Side-chain changes in a nanobody against a PAS domain protein

The target was a PAS domain S-box-containing protein: MLENLSLSTIAAMLDTLPVDLTYMDEKDRIVWFSGHRIFNRPPEIIGRDVRECHKESSWPAIDTMIADFKSGASDLVEHFTDKSDGRKIRIRYMAVRDASGGYLGMVEMADDITSVRPSEPV

The starting binder was a nanobody (VHH): EVQLVESGGGLVQPGGSLRLSCAASGFTRFRIFFSWVRQAPGKGLEWVATIISDSDKTDYVDSVKGRFTISRDNAKKSLYLQMNSLRAEDTAVYYCAKMALLGDEWEIDYRGQGTLVTVSS

Computed backbone of the complex, before any changes:
Amino acid sequence: MLENLSLSTIAAMLDTLPVDLTYMDEKDRIVWFSGHRIFNRPPEIIGRDVRECHKESSWPAIDTMIADFKSGASDLVEHFTDKSDGRKIRIRYMAVRDASGGYLGMVEMADDITSVRPSEPV
Amino acid sequence: EVQLVESGGGLVQPGGSLRLSCAASGFTRFRIFFSWVRQAPGKGLEWVATIISDSDKTDYVDSVKGRFTISRDNAKKSLYLQMNSLRAEDTAVYYCAKMALLGDEWEIDYRGQGTLVTVSS
Repeated sequence: MLENLSLSTIAAMLDTLPVDLTYMDEKDRIVWFSGHRIFNRPPEIIGRDVRECHKESSWPAIDTMIADFKSGASDLVEHFTDKSDGRKIRIRYMAVRDASGGYLGMVEMADDITSVRPSEPV
Repeated sequence: EVQLVESGGGLVQPGGSLRLSCAASGFTRFRIFFSWVRQAPGKGLEWVATIISDSDKTDYVDSVKGRFTISRDNAKKSLYLQMNSLRAEDTAVYYCAKMALLGDEWEIDYRGQGTLVTVSS
């Protein structure tokens, strides 16, 4: 029951997860990062439009993803990247919705999948 | 169409000063991270200084700390580099650059054609 958790406990729970979370609000502004970082982004991007720290060549793809989240045409975009240190990173963008399906923004989740094993048949 | 135009380069004696300017045009409504980078003759690009778009926060390469000051004028959409106590090793073409994050690494998205600074006796 969420009313049994303080905001500080919720923040600590999110920071304990081995994933890098970034939340953008319904106006596409970067609002918050969780404490476990794979991408060490400067805190100065808080409050700014998500596009402001991306190459302009990437903006059409970002526009399409956000439009699809806002219209309900999609709830998830996934891609993969390699870091220069050899880690393999899975990145998922997910629409955040209230109980009525209203758009509240999106979350970017990055996790390190370098050591993830495929499922073995039983 | 995005355009960055540097100016203010020239010939100066060691210990002298110059102020470089960068006029930014064609950007949409978003503010971005700007840097000065330089290229000495026969060498690769070296990052010099960065300013963060809505704060007084700045960062510099160690070799120019205390001598160079990056600044911006939001009303004029202009970026500046004040260079004091110039040395021969500061001789380079200086570029104003719009930066973008690729993951957590900064890359140049756009740069101008550059302005030459020559420091010699």

The site comprised target residues I38 to P42, E44, I45, R48, R51 to E56, W59, D63 and K83, mostly in loops and helices, with nonpolar side chains set among many charged ones. All structures and binding outcomes here were computed, and none was measured. Numbering is sequential along each chain and follows no antibody scheme, and residues belong to the binder unless assigned to the target. Each mutant was compared with its parent, the best design up to that point.

1. K57Y replaced a lysine in CDR2. Its contacts were unknown, because the starting binder could not be placed reliably on the target. The change yielded a binder predicted to grip less firmly than the parent. Its position was also uncertain, so no contact explained the loss.

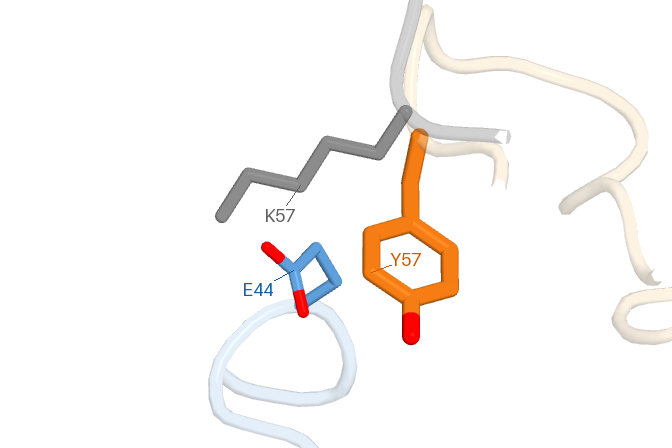
K57Y near target E44, with the old side chain in gray, the new one in orange and the target's residues in blue. Dashes in these pictures mark polar contacts in a single prediction; the discussion ignores those that don't recur across predictions.

2. F33Y added a hydroxyl in CDR1, and D104E lengthened an acidic side chain in CDR3. Neither old residue had known partners. This mutant engaged the target less strongly than the parent in the prediction. No dependable complex emerged, and the two effects could not be separated.

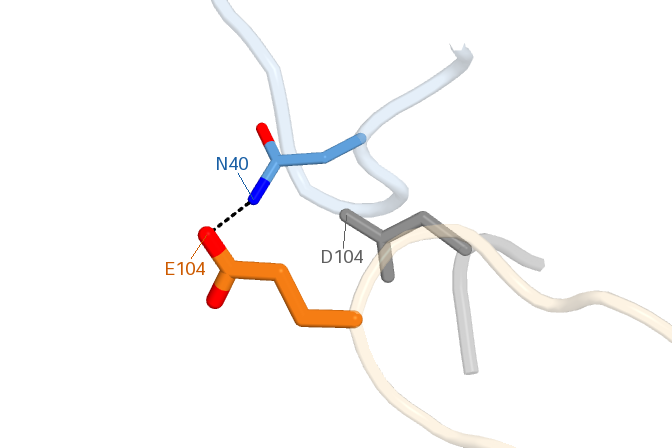
D104E near target N40, with the old binder laid onto the new pose.

3. G103I put a branched side chain on a CDR3 glycine whose surroundings were undefined. The computed effect was unfavorable for binding. The mutant's contacts were unresolved too, but glycine allows backbone shapes that isoleucine resists, and the loop may have needed that freedom.

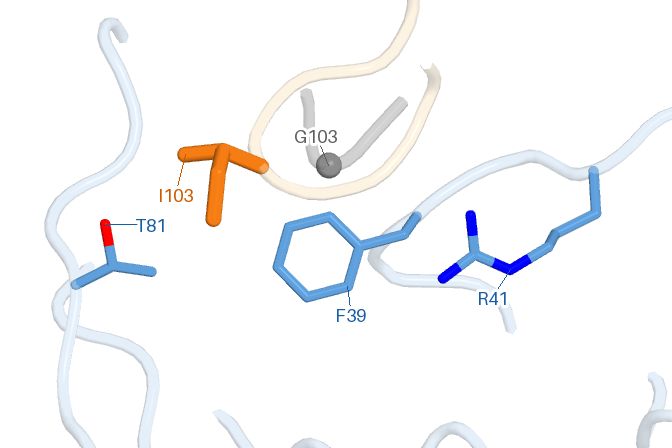
G103I with target F39, R41 and T81.

4. G103W and D104H placed rings at adjacent CDR3 positions, neither with established contacts. Together they were predicted to hurt binding. The binder again found no definite position. Added bulk or the lost negative charge could have been responsible.

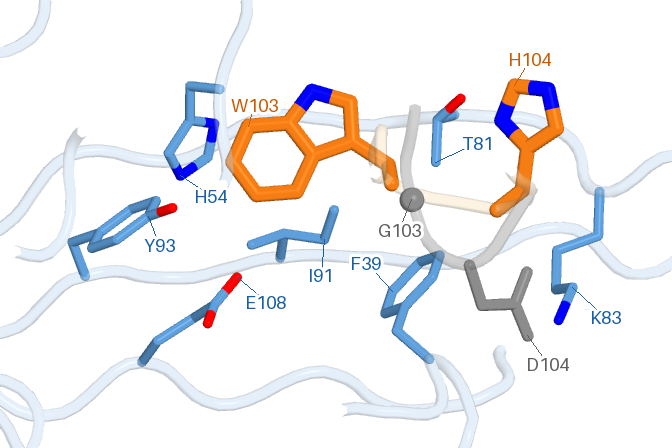
G103W and D104H among target residues including F39, H54 and K83, with the old binder laid onto the new pose.

5. F33Y was next made alone, with the phenylalanine's partners still unknown. It gave a binder expected to hold the target less firmly than the parent. The extra hydroxyl was thus unfavorable even without D104E, although the structure was too uncertain to show why.

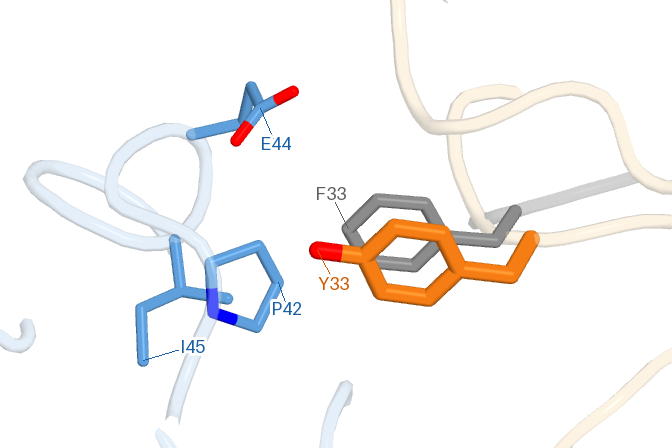
F33Y with target P42, E44 and I45.

6. R31K in CDR1 and I52S in CDR2 altered two more residues without assignable contacts. The mutant was predicted to engage the target more strongly and became the parent. It took up a well-defined position, with K31 grazing target E52 and S52 grazing target R48. A small polar serine may have suited this charged patch better than isoleucine, but neither change was tested alone.

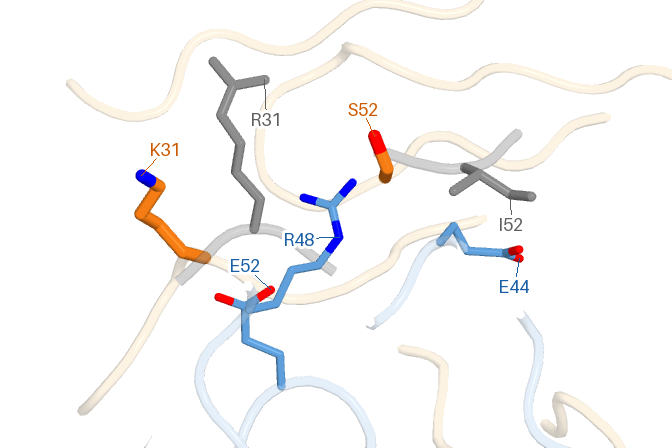
R31K and I52S with target E44, R48 and E52.

7. R29K and D109L were made together. In CDR1, R29 had formed a salt bridge with target D63 and lain against target W59 and R51, despite the latter's like charge. In CDR3, D109 had rested on target K55 and hydrogen-bonded to the backbone of target E56. The predicted effect was highly unfavorable, and the binder's placement became uncertain. Leucine's side chain cannot accept a hydrogen bond, and lysine lacks arginine's broad, flat end, so either could have contributed.

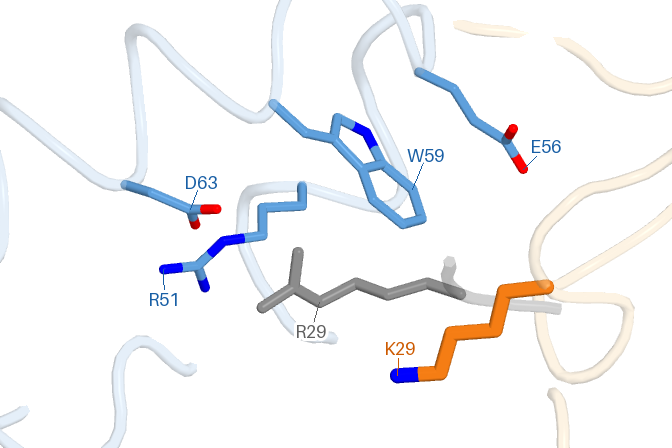
R29K with target R51, E56, W59 and D63.

8. L101Q and G103F both altered CDR3. L101 had packed against target P42 and C53, sharing a backbone hydrogen bond with the latter, while the G103 backbone had bonded to target R41. The pair badly hurt modelled binding and left no reliable interface. Glutamine may have been too polar for that patch, or phenylalanine too bulky for the loop.

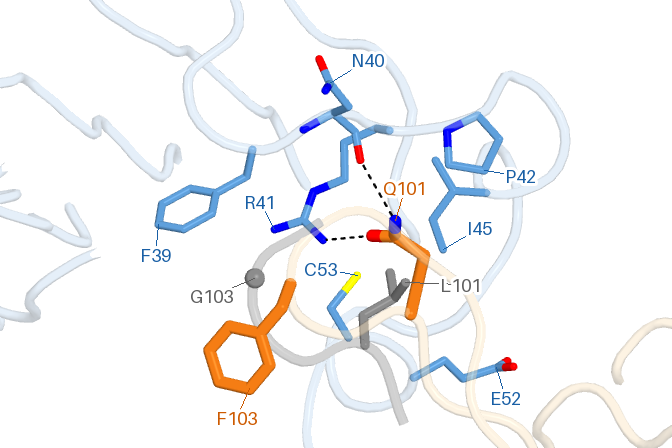
L101Q and G103F with target residues including R41, P42, I45 and C53.

9. D56S replaced a CDR2 aspartate that had formed a salt bridge with target R48, and G103R replaced the glycine bonded to target R41. The resulting binder was predicted to grip far less firmly, and its contacts could not be assigned. Every mutant with a side chain at position 103 had fared poorly, suggesting a need for glycine, though only G103I isolated that position.

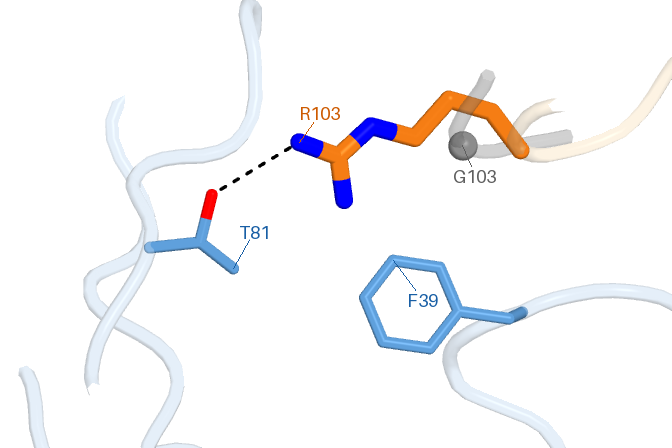
G103R with target F39 and T81.

10. R29F removed the arginine paired with target D63, and K98Y replaced a CDR3 lysine that had hydrogen-bonded to the backbone of target H54. As modelled, this mutant engaged the target much less strongly than the parent and had no settled orientation. The rings probably could not reproduce those polar links, though the share of each change was unknown.

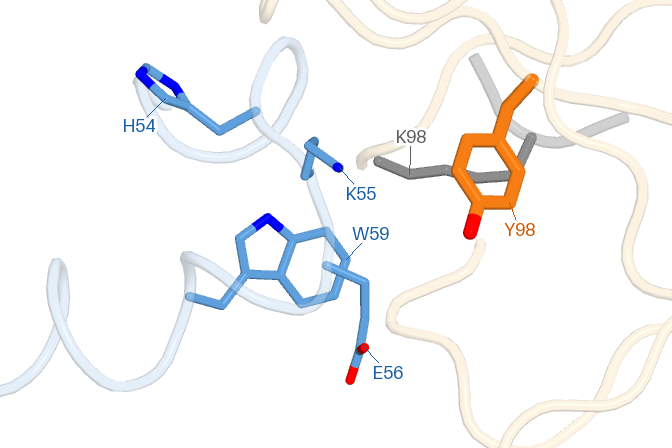
K98Y with target H54, K55, E56 and W59, the mutant laid onto the parent's pose.

11. R29G removed the side chain that had met target R51, W59 and D63, while F33L replaced a ring lying against target E44 and R48. The computed effect on binding was strongly unfavorable. No trustworthy complex remained, but lost packing at either position was a plausible cause. As before, R29 had not been changed alone.

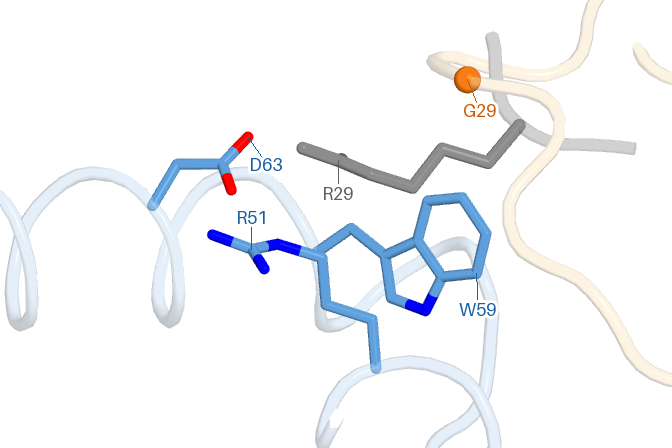
R29G with target R51, W59 and D63.

12. K57Y was made again, now in the parent carrying R31K and I52S, where K57 only brushed target E44. It greatly helped predicted binding and was carried forward. Y57 packed against target E44, K31 and F33 settled onto target E52, and K98 met target W59, although S53 lost a hydrogen bond to target R48. Since the same change had been unfavorable in mutant 1, the ring's broad surface probably helped only once the neighboring loops were suitably seated.

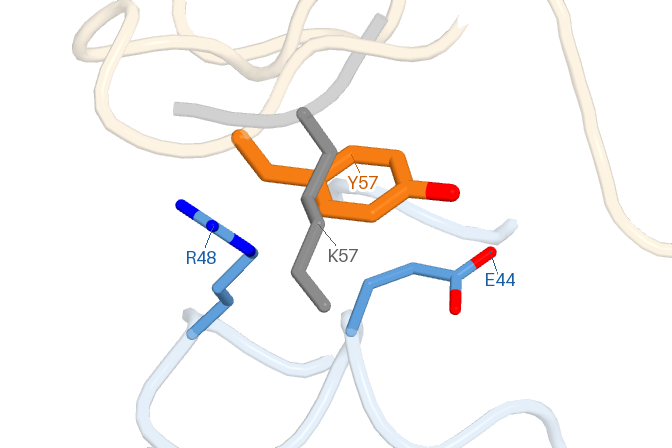
K57Y with target E44 and R48.

13. D54S replaced another CDR2 aspartate that had formed a salt bridge with target R48. It yielded a binder with a weaker predicted grip than the parent's. Serine scarcely reached the arginine, and K31 no longer packed against target E52. This single change suggested that a small polar group could not stand in for the negative charge.

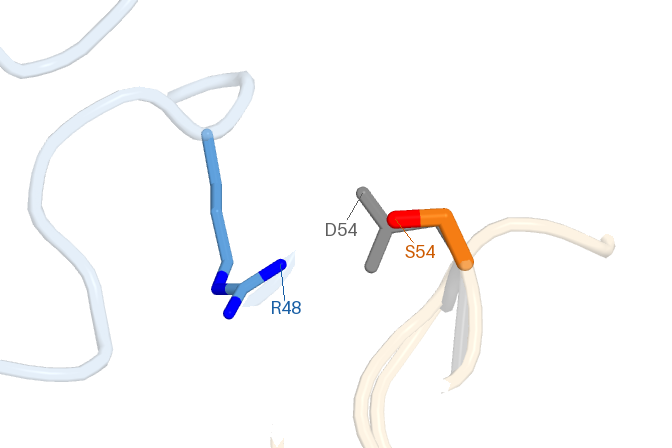
D54S with target R48.

14. L102Q and D109F changed two CDR3 residues that had leaned on target K55, with D109 also bonded to the backbone of target E56. The mutant was computed to engage the target far less strongly and could not be positioned with confidence. As in mutant 7, a nonpolar residue at 109 may have cost a useful hydrogen bond, but a second change again clouded the reading.

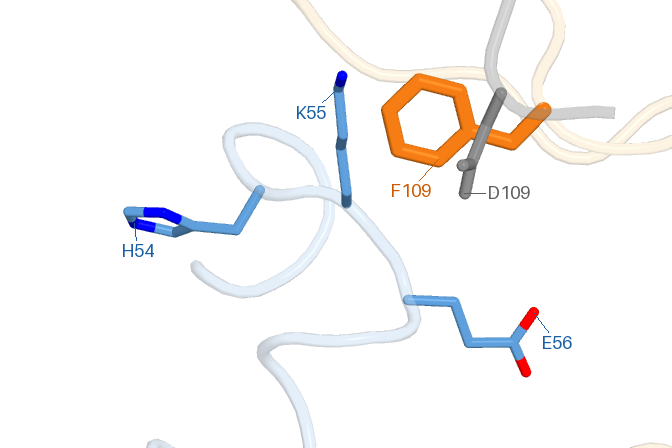
D109F with target H54, K55 and E56.

15. F34M changed a CDR1 residue with no consistent target contact, and L102G removed the leucine resting on target K55. The predicted effect was highly favorable, and both changes were kept. The G102 backbone hydrogen-bonded to target R41, F33 gained packing against target I45, and D104 against target N40. The D56 salt bridge to target R48 and the K98 contact with target W59 were lost. Glycine may have let CDR3 bend closer to the target, although methionine could have helped by adjusting the nanobody's own packing.

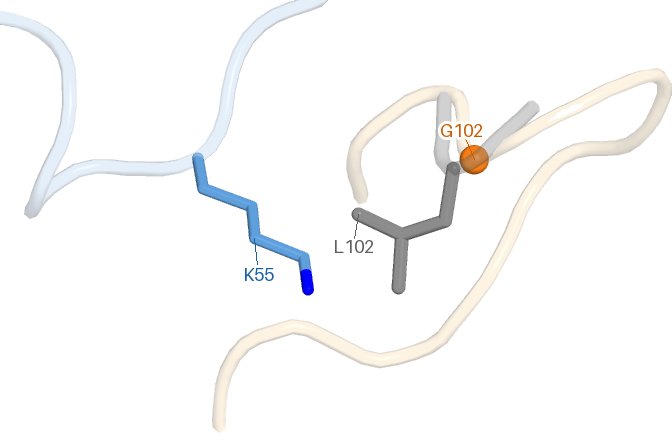
L102G with target K55.

Mutant 15 was the best design overall, with far stronger predicted binding than the starting nanobody. It carried R31K, F34M, I52S, K57Y and L102G: EVQLVESGGGLVQPGGSLRLSCAASGFTRFKIFMSWVRQAPGKGLEWVATISSDSDYTDYVDSVKGRFTISRDNAKKSLYLQMNSLRAEDTAVYYCAKMALGGDEWEIDYRGQGTLVTVSS

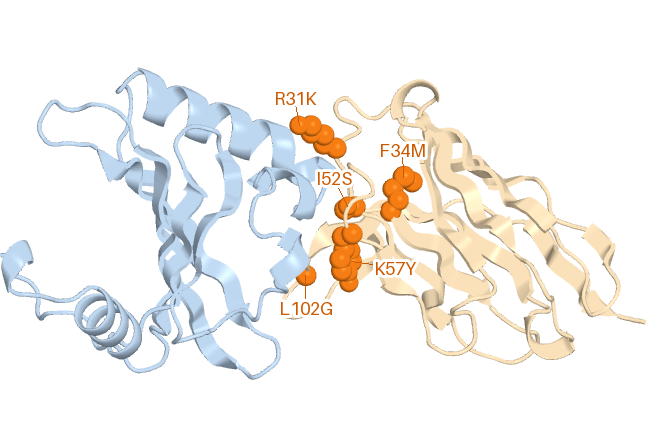
The whole final complex, with the target in pale blue, the binder in pale orange and the side chains that differ from the start as orange spheres.

The predictions favored a binder that covered the target's nonpolar patch and met the charges around it. In CDR3, the hydrophobic L101 and W106 covered target P42, I45 and C53. Glycines at 102 and 103 offered their backbones to target R41, and the acidic D104 paired with target K83. The polar side chains of K98 and D109 bonded to the target backbone at H54 and E56, respectively.

In CDR1 and CDR2, the favored arrangement set aromatic rings at 33 and 57 against target E44, though tyrosine at 57 helped only after K31 and S52 were present. K31 lay on target E52, a small serine at 52 and an aspartate at 54 met target R48, and R29 spanned target W59 and D63. The D56 salt bridge appeared dispensable.

Single changes argued against removing the charge at 54 and, in the starting binder, against a hydroxyl on F33 or bulk at 103. With less certainty, because the changes came in pairs, the predictions also disfavored replacing R29, K98, L101 or D109.